Substitutions in a minibinder against transthyretin

Target, transthyretin: MRFLCLLVLVASSSLLCRADDDHKSHESHEGGVKDSCPLMVKAIDSVQGKPAAGVKLSVMKKQDDASWKEVATGVTGKTGESHHLISDKDFTEGTYKVRFETQQYWTKTGITPFHEAAEVVFMAHGAGHKHYHIPMLLSPYFFATGAIVVDGKGH

Starting binder: LEVERYSSLREDMVFPKETLEEAEKSLQNFLKFAEKEMEKLEEDTEEEKIEKLEYEILKDEAEKMLKIVRKLLAAQ

This is the structural model for those sequences.
């Protein structure tokens, strides 16, 4: 019995983003465990009115010499989301850029977009470690975005 | 909890009329989609609360952009 409970704790790596559980000590973890996915994106295709699946993106961190270093890559899935971009450990204080390859996305549908990419640049963790959700609305000639910033660690 | 918003569309941009008409249609399609998705969310978990807020942010920006698009169409 006890061992079975432990075996149920983690079904896949997506569980890390739900922080559903750690796992080993308790599952009731659908809502009982916090997400540990500190940077999450969600892209919506406004032309079709549905999630934008197959959008490539990269996460870059600004270096001391002002250059950008790629620290993660991802591709949006059927929900328009990309999970497991970066771990809490690796998501350290600094300036980040998230680049969505929107030209490649639109070109696949025969649309010539205005922008080559959509980029969001932000300064992370200035007042303590946070979690970031970046929703993105994509259109061929414009885009909209925002950020939801949540305290990433329990107090 | 902090929330930020941005859209790339400005009133001083120039587009072909057909492009503006397509933008209006797509913004309306998005607003309808977002309203449906928000109705499915019960806000029982932090994940659902965040997802609803994501749609609210994009919905607010889409409404602003729709006003801009309609103003630009009227000037055509």
């Amino acid at each position: 019995m006890r061992f079975l409970c432990l075996l149920v704790l983690v079904a896949s790596s997506s569980l890390l983003c739900r922080a559903d559980d750690d796992h080993k000590s308790h599952e009731s973890h659908e809502g009982g465990v916090k997400d540990s996915c500190p940077l999450m994106v969600k892209a919506i295709d406004s032309v079709q009115g549905k999630p934008a699946a197959g959008v490539k993106l990269s996460v870059m961190k600004k270096q001391d010499d002002a250059s950008w270093k790629e620290v993660a890559t991802g591709v949006t899935g059927k929900t328009g989301e990309s999970h497991h971009l970066i771990s809490d450990k690796d998501f350290t204080e600094g300036t980040y850029k998230v680049r969505f390859e929107t030209q490649q996305y639109w070109t696949k549908t025969g649309i010539t977009p205005f922008h080559e990419a959509a980029e969001v640049v932000f300064m992370a963790h200035g007042a303590g470690h946070k979690h970031y959700h970046i929703p993105m609305l994509l259109s061929p000639y414009f885009f909209a975005t925002g950020a939801i910033v949540v305290d990433g660690k329990g107090h | 909890l902090e929330v930020e918003r941005y859209s790339s569309l400005r009133e001083d941009m120039v587009f072909p009329k057909e492009t503006l008409e397509e933008a209006e249609k797509s913004l309306q399609n998005f607003l309808k989609f977002a309203e449906k998705e928000m109705e499915k969310l019960e806000e029982d978990t932090e994940e659902e609360k965040i997802e609803k807020l994501e749609y609210e942010i994009l919905k607010d920006e889409a409404e602003k952009m729709l006003k801009i698009v309609r103003k630009l169409l009227a000037a055509q």

The structures and binding effects described here are all computed predictions, and none has been measured in an experiment.

1. The first mutant carries L1V, I57L and L58V. Its modelled interaction is much weaker than that of the starting binder, which serves as the reference. In the binder's second helix, Leu58 lies against target Pro135, Met136 and Leu137, and the shorter valine no longer reaches Met136. Binder residues 1 and 57 both leave target Ile148, the former for Val150 and the latter for Pro135 and Gly146. Poorer coverage of this nonpolar surface is a plausible cause, though no one substitution can be blamed.

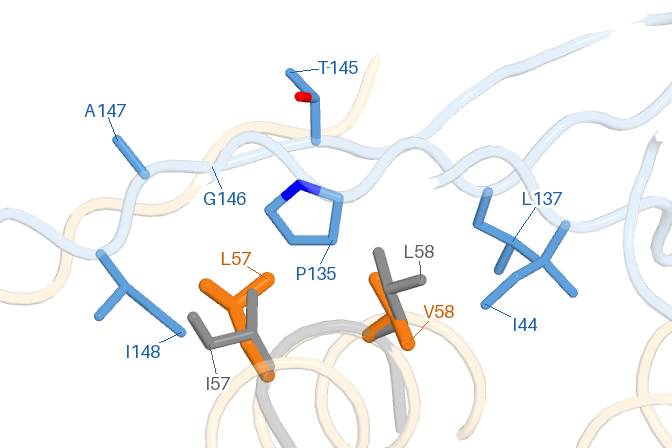
L58V and I57L near target Pro135, Leu137 and Ile148, with old side chains in gray, new ones in orange and target residues in blue. Only one of the repeated predictions is pictured each time, with dashes for its possible hydrogen bonds; the description keeps to bonds found in a majority of the models.

2. With E4Q and E47R, the modelled interaction is essentially unchanged. Binder residue 4 pairs with target Ala147 through a backbone hydrogen bond, which glutamine makes just as glutamate does. Binder Arg47 forms a salt bridge to target Glu81, where Glu47 had no lasting contact. The new charge pair brings no evident benefit, and the reference stays.

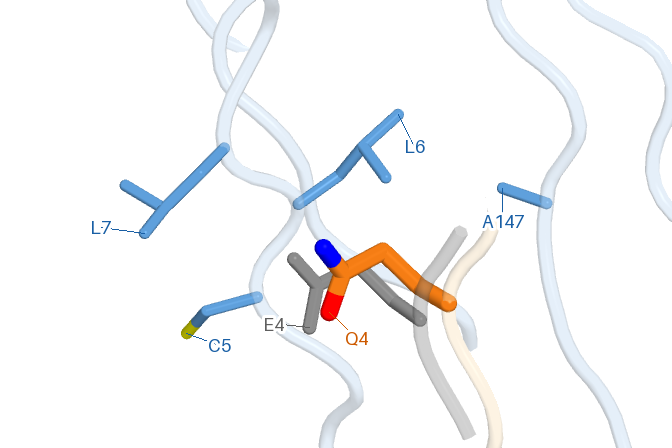
E4Q with target Ala147, Cys5, Leu6 and Leu7.

3. Combining L1V, E2R and I57K weakens the modelled interaction sharply. The binder's amino terminus lets go: residue 1 leaves target Ile148, and residue 2 loses both its backbone hydrogen bond and its packing with target Val149. Binder Lys57 still meets Ile148 but brings a charge toward a nonpolar side chain. Either the frayed strand or this mismatch could be costly.

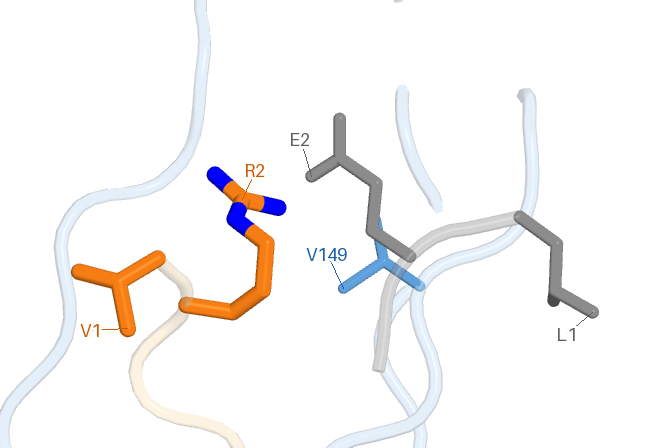
E2R and L1V with target Val149, the old binder superimposed on the new pose.

4. S26H and A62Y together make the modelled interaction stronger. In the binder's first helix, Ser26 touches only target Ser46 and Val47. Histidine keeps these neighbours, extends to target Pro140, Tyr141 and Phe142, and hydrogen-bonds to Ser139. Its ring offers both a flat packing face and polar nitrogens, which seems to suit this mixed surface. Nearby, binder Glu22 and Asn29 gain hydrogen bonds to target Tyr141 and the Ser46 backbone, respectively. Binder Tyr62 makes no persistent contact, so the structure points to His26 without isolating it. This mutant becomes the reference.

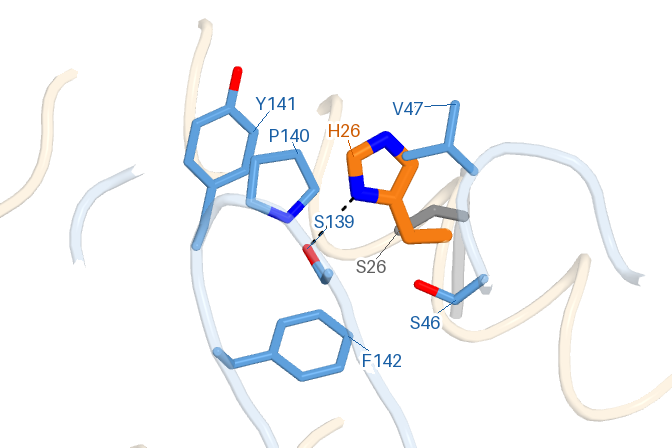
S26H among target Ser46, Val47 and Ser139 to Phe142.

5. E4Y and E54Q arrive with the reversion Y62A, and the modelled interaction gets stronger. Binder Tyr4 retains the backbone bond to target Ala147 and adds packing against Ala147 and Val149, nonpolar partners well suited to a ring. Binder Gln54 meets target Pro135 and Ile148 as glutamate did, but without the charge, while Ala62 just grazes target Leu137. The contributions cannot be separated. The mutant is the new reference, carrying Tyr4, His26 and Gln54 forward.

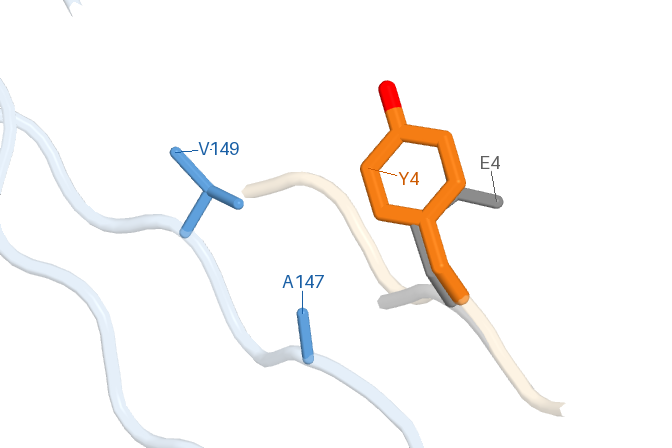
E4Y beside target Ala147 and Val149.

6. The mutant with L1M, A23I and H26A has a weaker modelled interaction. Binder Met1 settles against target Ile148 and Val150, and Ile23 adds target Tyr141 to its contact with Phe142. Binder Ala26, however, retains only target Ser46, giving up Val47 and the stretch from Ser139 to Phe142. The added nonpolar packing apparently fails to replace what the histidine supplies.

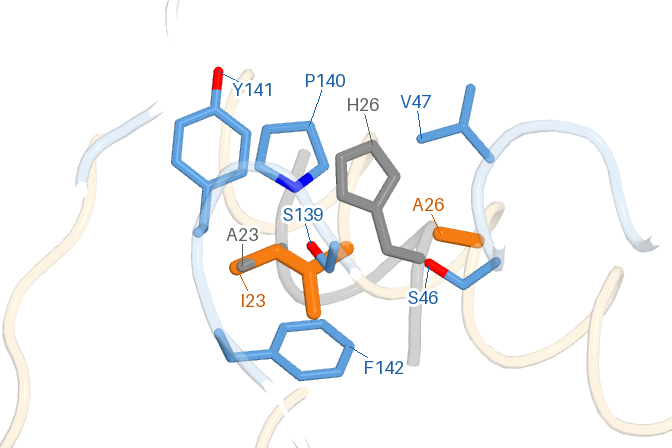
H26A and A23I with target Ser46, Tyr141 and Phe142.

7. When L1M and H26A are joined by Q28L, the modelled interaction weakens. Binder residue 28 has no stable target contact as either glutamine or leucine. Binder Ala26 touches target Ser46 and Val47 but cannot reach Ser139 to Phe142, and binder Glu22 disengages from target Tyr141. A looser hold on this target loop is the likeliest explanation.

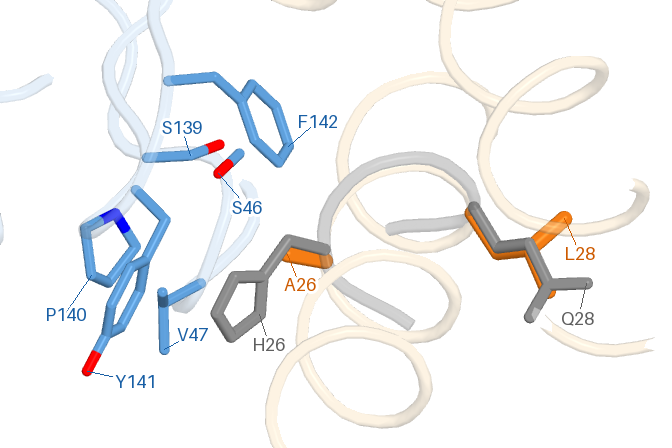
H26A and Q28L with target Ser46, Val47 and Ser139 to Phe142.

8. L9M, F30M and I50H yield a weaker modelled interaction. The binder's methionines keep the former partners, target Phe142 for residue 9 and target Ile44 and Leu137 for residue 30, although a flexible chain may fill the space less well than a branched or aromatic one. Binder His50 trades target His133 and Ile148 for Val150. The contacts do not reveal which change matters most.

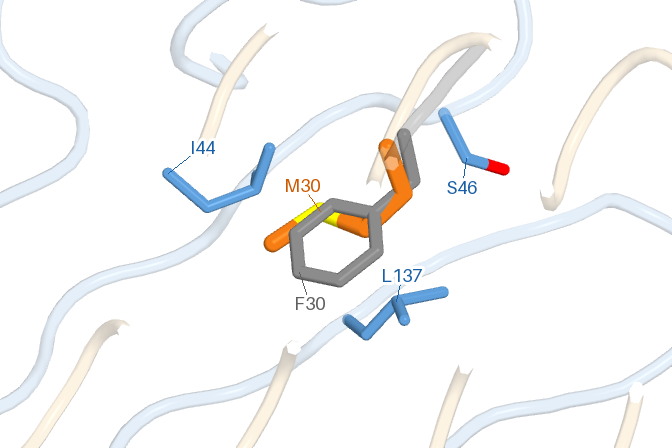
F30M near target Ile44, Ser46 and Leu137.

9. Pairing H26A with K36R leaves the modelled interaction weaker than in the reference. Neither lysine nor arginine at binder position 36 engages the target consistently. Binder Ala26 lacks the ring contacts and the bond to target Ser139, and binder Asn29 loses its bond to the backbone of target Ser46, so the cost probably arises around position 26.

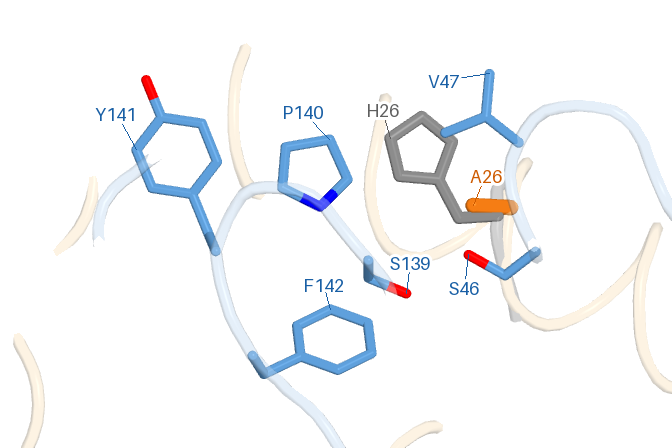
H26A with target Ser46, Val47, Ser139 and Tyr141.

10. The modelled interaction becomes weaker with R5T, E47M and I50F. Binder residue 5 only brushes target Thr145 and Gly146 in either form, residue 47 moves from target Arg18 to Leu16, and Phe50 meets target His133 and Ile148 as isoleucine does. Elsewhere, binder Leu9 and Leu58 lose target Phe142 and Ala144, respectively, while other packing appears. These small rearrangements give no clear explanation.

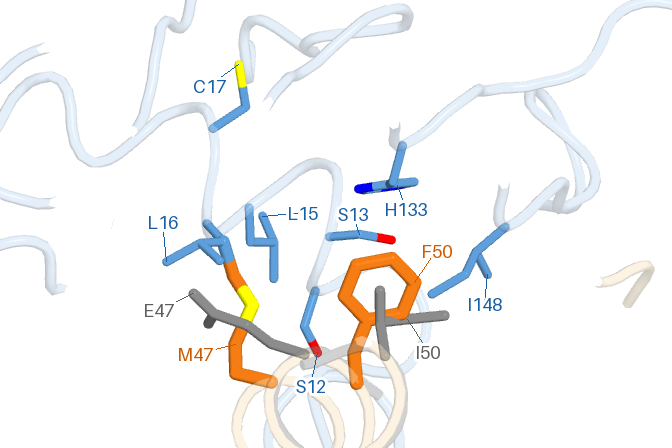
E47M and I50F with target Leu16, His133 and Ile148.

11. L1F, E2Q and L58V weaken the modelled interaction greatly. The binder's amino terminus stays attached, with Phe1 against target Ile148 and Val150 and Gln2 still paired with target Val149. Binder Val58 keeps target Pro135 and Leu137 but falls short of Met136 and Ala144. As in mutant 1, a large loss accompanies L58V, suggesting that leucine's reach matters. Valine's lower preference for helices may also contribute.

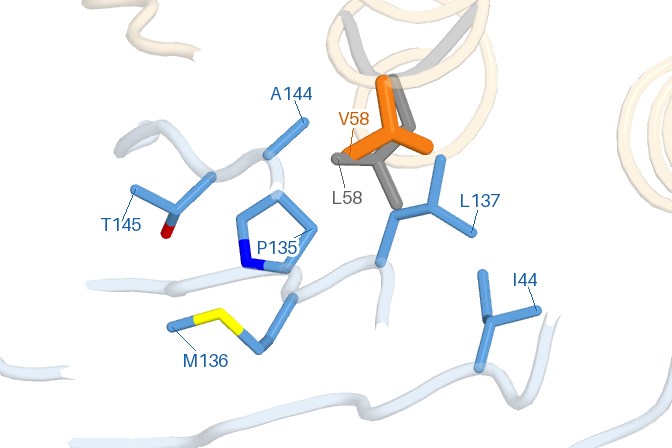
L58V with target Pro135, Met136, Leu137 and Ala144.

12. L1M with K49R makes no appreciable difference to the modelled interaction. Binder Met1 rests on target Ile148 and Val150, which the reference's Leu1 only skims, and binder residue 49 stays clear of the target. The reference is retained. The result suggests that L1M is not responsible for the losses in mutants 6 and 7.

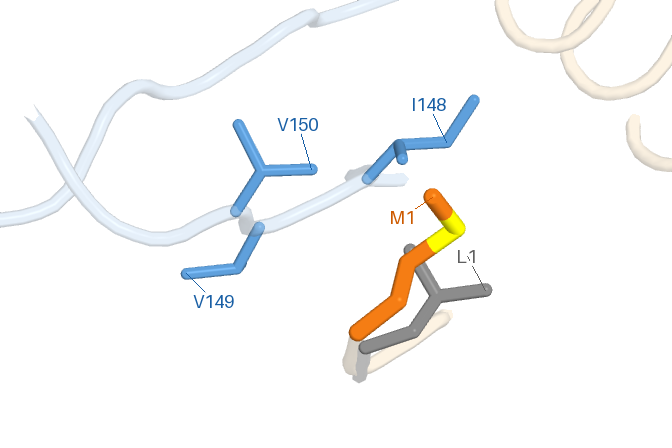
L1M beside target Ile148, Val149 and Val150.

13. A mutant bearing Y4K, Y6H and L27F shows a weaker modelled interaction. The binder strand keeps its backbone bonds to target Ala147 and Thr145, but Lys4 gives up the packing against Ala147 and Val149, and His6 loses target Phe143. Binder Phe27 still meets target Phe142, while the neighbouring hydrogen bonds to target Ser139 and Tyr141 disappear. Backbone pairing seems to need side-chain cover, although disturbance by the larger residue 27 is also possible.

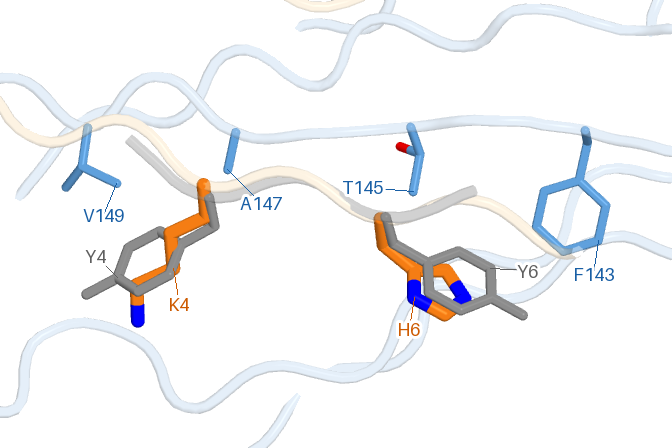
Y4K and Y6H along target Phe143, Thr145, Ala147 and Val149.

14. With E37Q, I57T and E61V, the modelled interaction loses strength. Binder residue 37 remains out of regular contact, and Val61 touches target Ala144 as glutamate does. The smaller, polar Thr57 makes only glancing contact with target Gly146 and Ile148, and binder Ser7 and Leu58 come away from Ala144. Thinner nonpolar packing over this target strand may account for the loss.

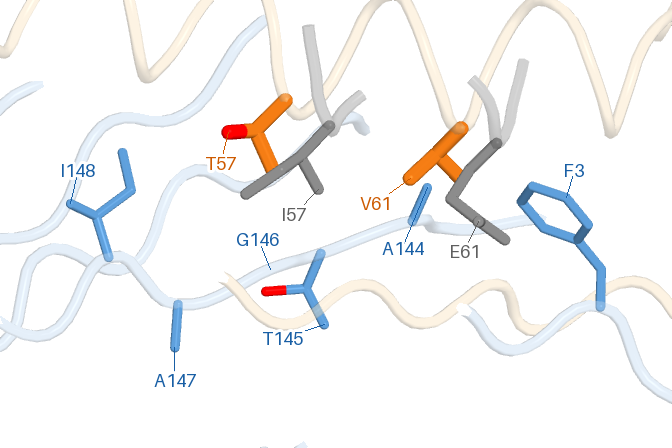
I57T and E61V with target Ala144 to Ile148.

15. L1S, Y6T and H26L produce a far weaker modelled interaction. Binder Leu26 reaches target Ser46, Val47 and Tyr141, but misses Pro140 and Phe142, and its side chain cannot hydrogen-bond to Ser139. Binder Thr6 keeps the backbone bond to target Thr145 without the tyrosine's packing against Phe143 and Thr145. Binder Ser1 contacts target Leu9 and Val150, while binder Glu2 loses its packing with target Val149. Simultaneous losses on helix and strand could explain the size of the effect.

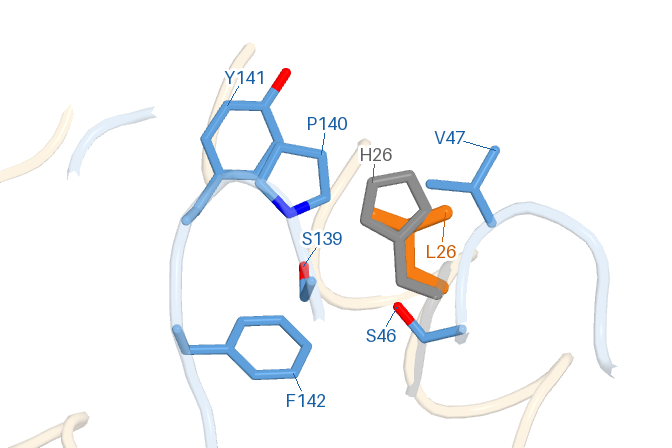
H26L among target Ser46, Val47 and Ser139 to Phe142.

16. L1M and H26A, with no further substitution, weaken the modelled interaction. Binder Met1 makes the same contacts as in mutant 12, where the outcome is neutral, so this comparison comes close to isolating H26A. Binder Ala26 loses target Ser139 to Phe142, and binder Glu22 and Leu9 release target Tyr141 and Phe142, respectively.

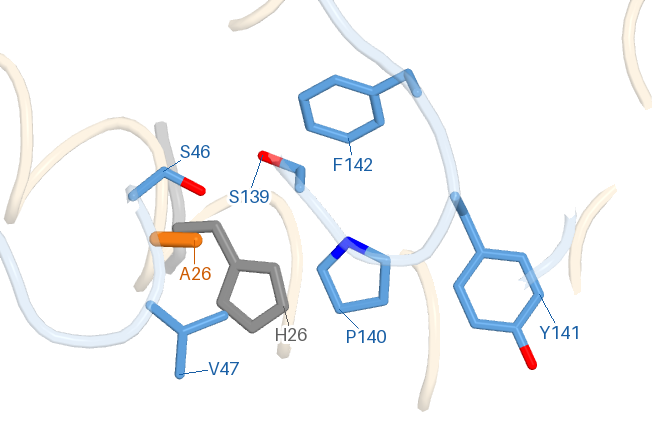
H26A facing target Ser46, Val47 and Ser139 to Phe142.

17. For K25Q with H26A, the modelled interaction is weaker. Binder residue 25 has no lasting partner on the target before or after. Binder Ala26 is confined to target Ser46 and Val47, and binder Glu22 loses target Tyr141. Binder Phe15 comes into contact with that tyrosine, apparently without making up the difference.

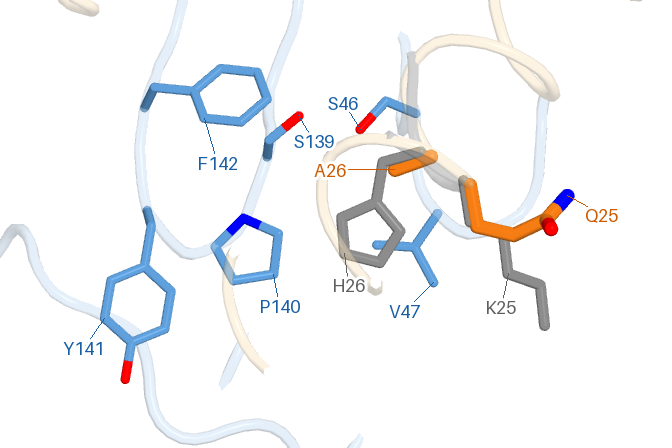
H26A and K25Q with target Ser46, Val47, Ser139 and Tyr141.

18. H26A combined with E42S gives a weaker modelled interaction. Binder residue 42 sits in the loop between the helices and does not engage the target in either form. The histidine's contacts with target Ser139 to Phe142 vanish, along with the bonds from binder Glu22 to target Tyr141 and binder Asn29 to target Ser46. The same outcome across such different companion substitutions argues that H26A is the common cause.

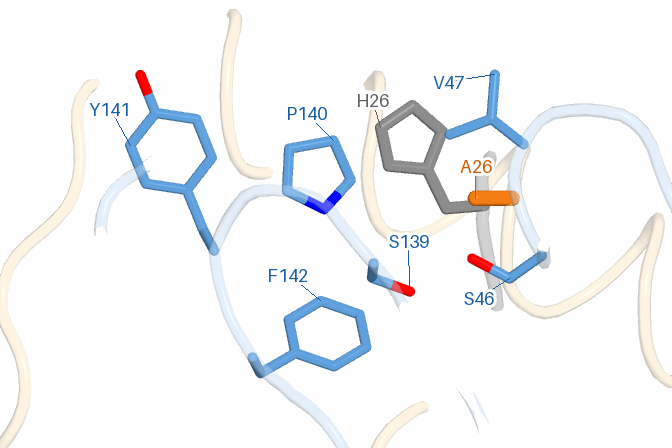
H26A near target Ser46, Ser139, Tyr141 and Phe142.

19. L1Y, E2T and T19V leave the modelled interaction about where it was. Binder Tyr1 lies against target Ile148 and Val150, and Thr2 keeps the backbone bond to target Val149 while losing the packing there. Binder Val19 meets target Tyr141 as the similarly shaped threonine does. These positions appear tolerant while the strand stays paired, and the reference stands.

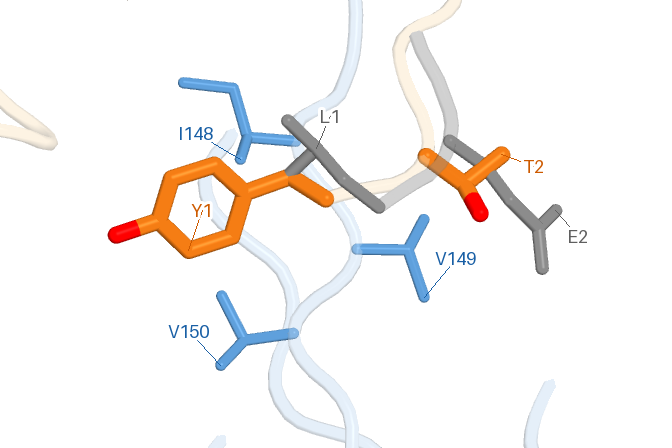
E2T and L1Y beside target Ile148, Val149 and Val150.

The best design by predicted binding is mutant 5, which differs from the start by E4Y, S26H and E54Q: LEVYRYSSLREDMVFPKETLEEAEKHLQNFLKFAEKEMEKLEEDTEEEKIEKLQYEILKDEAEKMLKIVRKLLAAQ

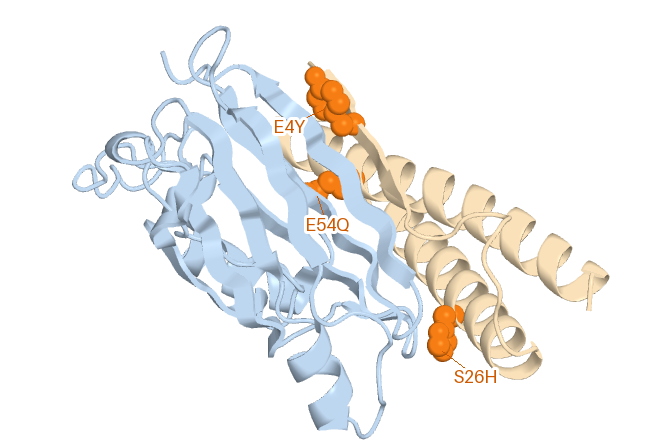
The whole final complex, with the target in pale blue, the binder in pale orange and the side chains of E4Y, S26H and E54Q as orange spheres.

Against transthyretin, the predictions favor a binder whose residues 2, 4, 6 and 8 pair through the backbone with target Val149, Ala147, Thr145 and Phe143, with tyrosines at 4 and 6 covering the target strand. The best-supported side-chain preference is histidine at binder position 26, which spans the target's Ser46 and Tyr141 loops and bonds to Ser139, flanked by hydrogen bonds from binder Glu22 and Asn29.

The favored design also keeps substantial nonpolar side chains on its helices: Phe30 and Phe33 over target Ile44, Leu58 over target Pro135 to Leu137, and Ile50 and Ile57 against target Ile148, with an uncharged Gln54 alongside. These preferences are less certain, since they rest on combined substitutions or, for Phe33, on contacts alone.

The predictions disfavor mutants that put alanine or leucine at binder position 26, shorten Leu58 to valine, make position 57 polar or charged, strip the strand of its tyrosines, or unpair its end. Extra packing at position 1 and a peripheral salt bridge from position 47 bring no predicted gain.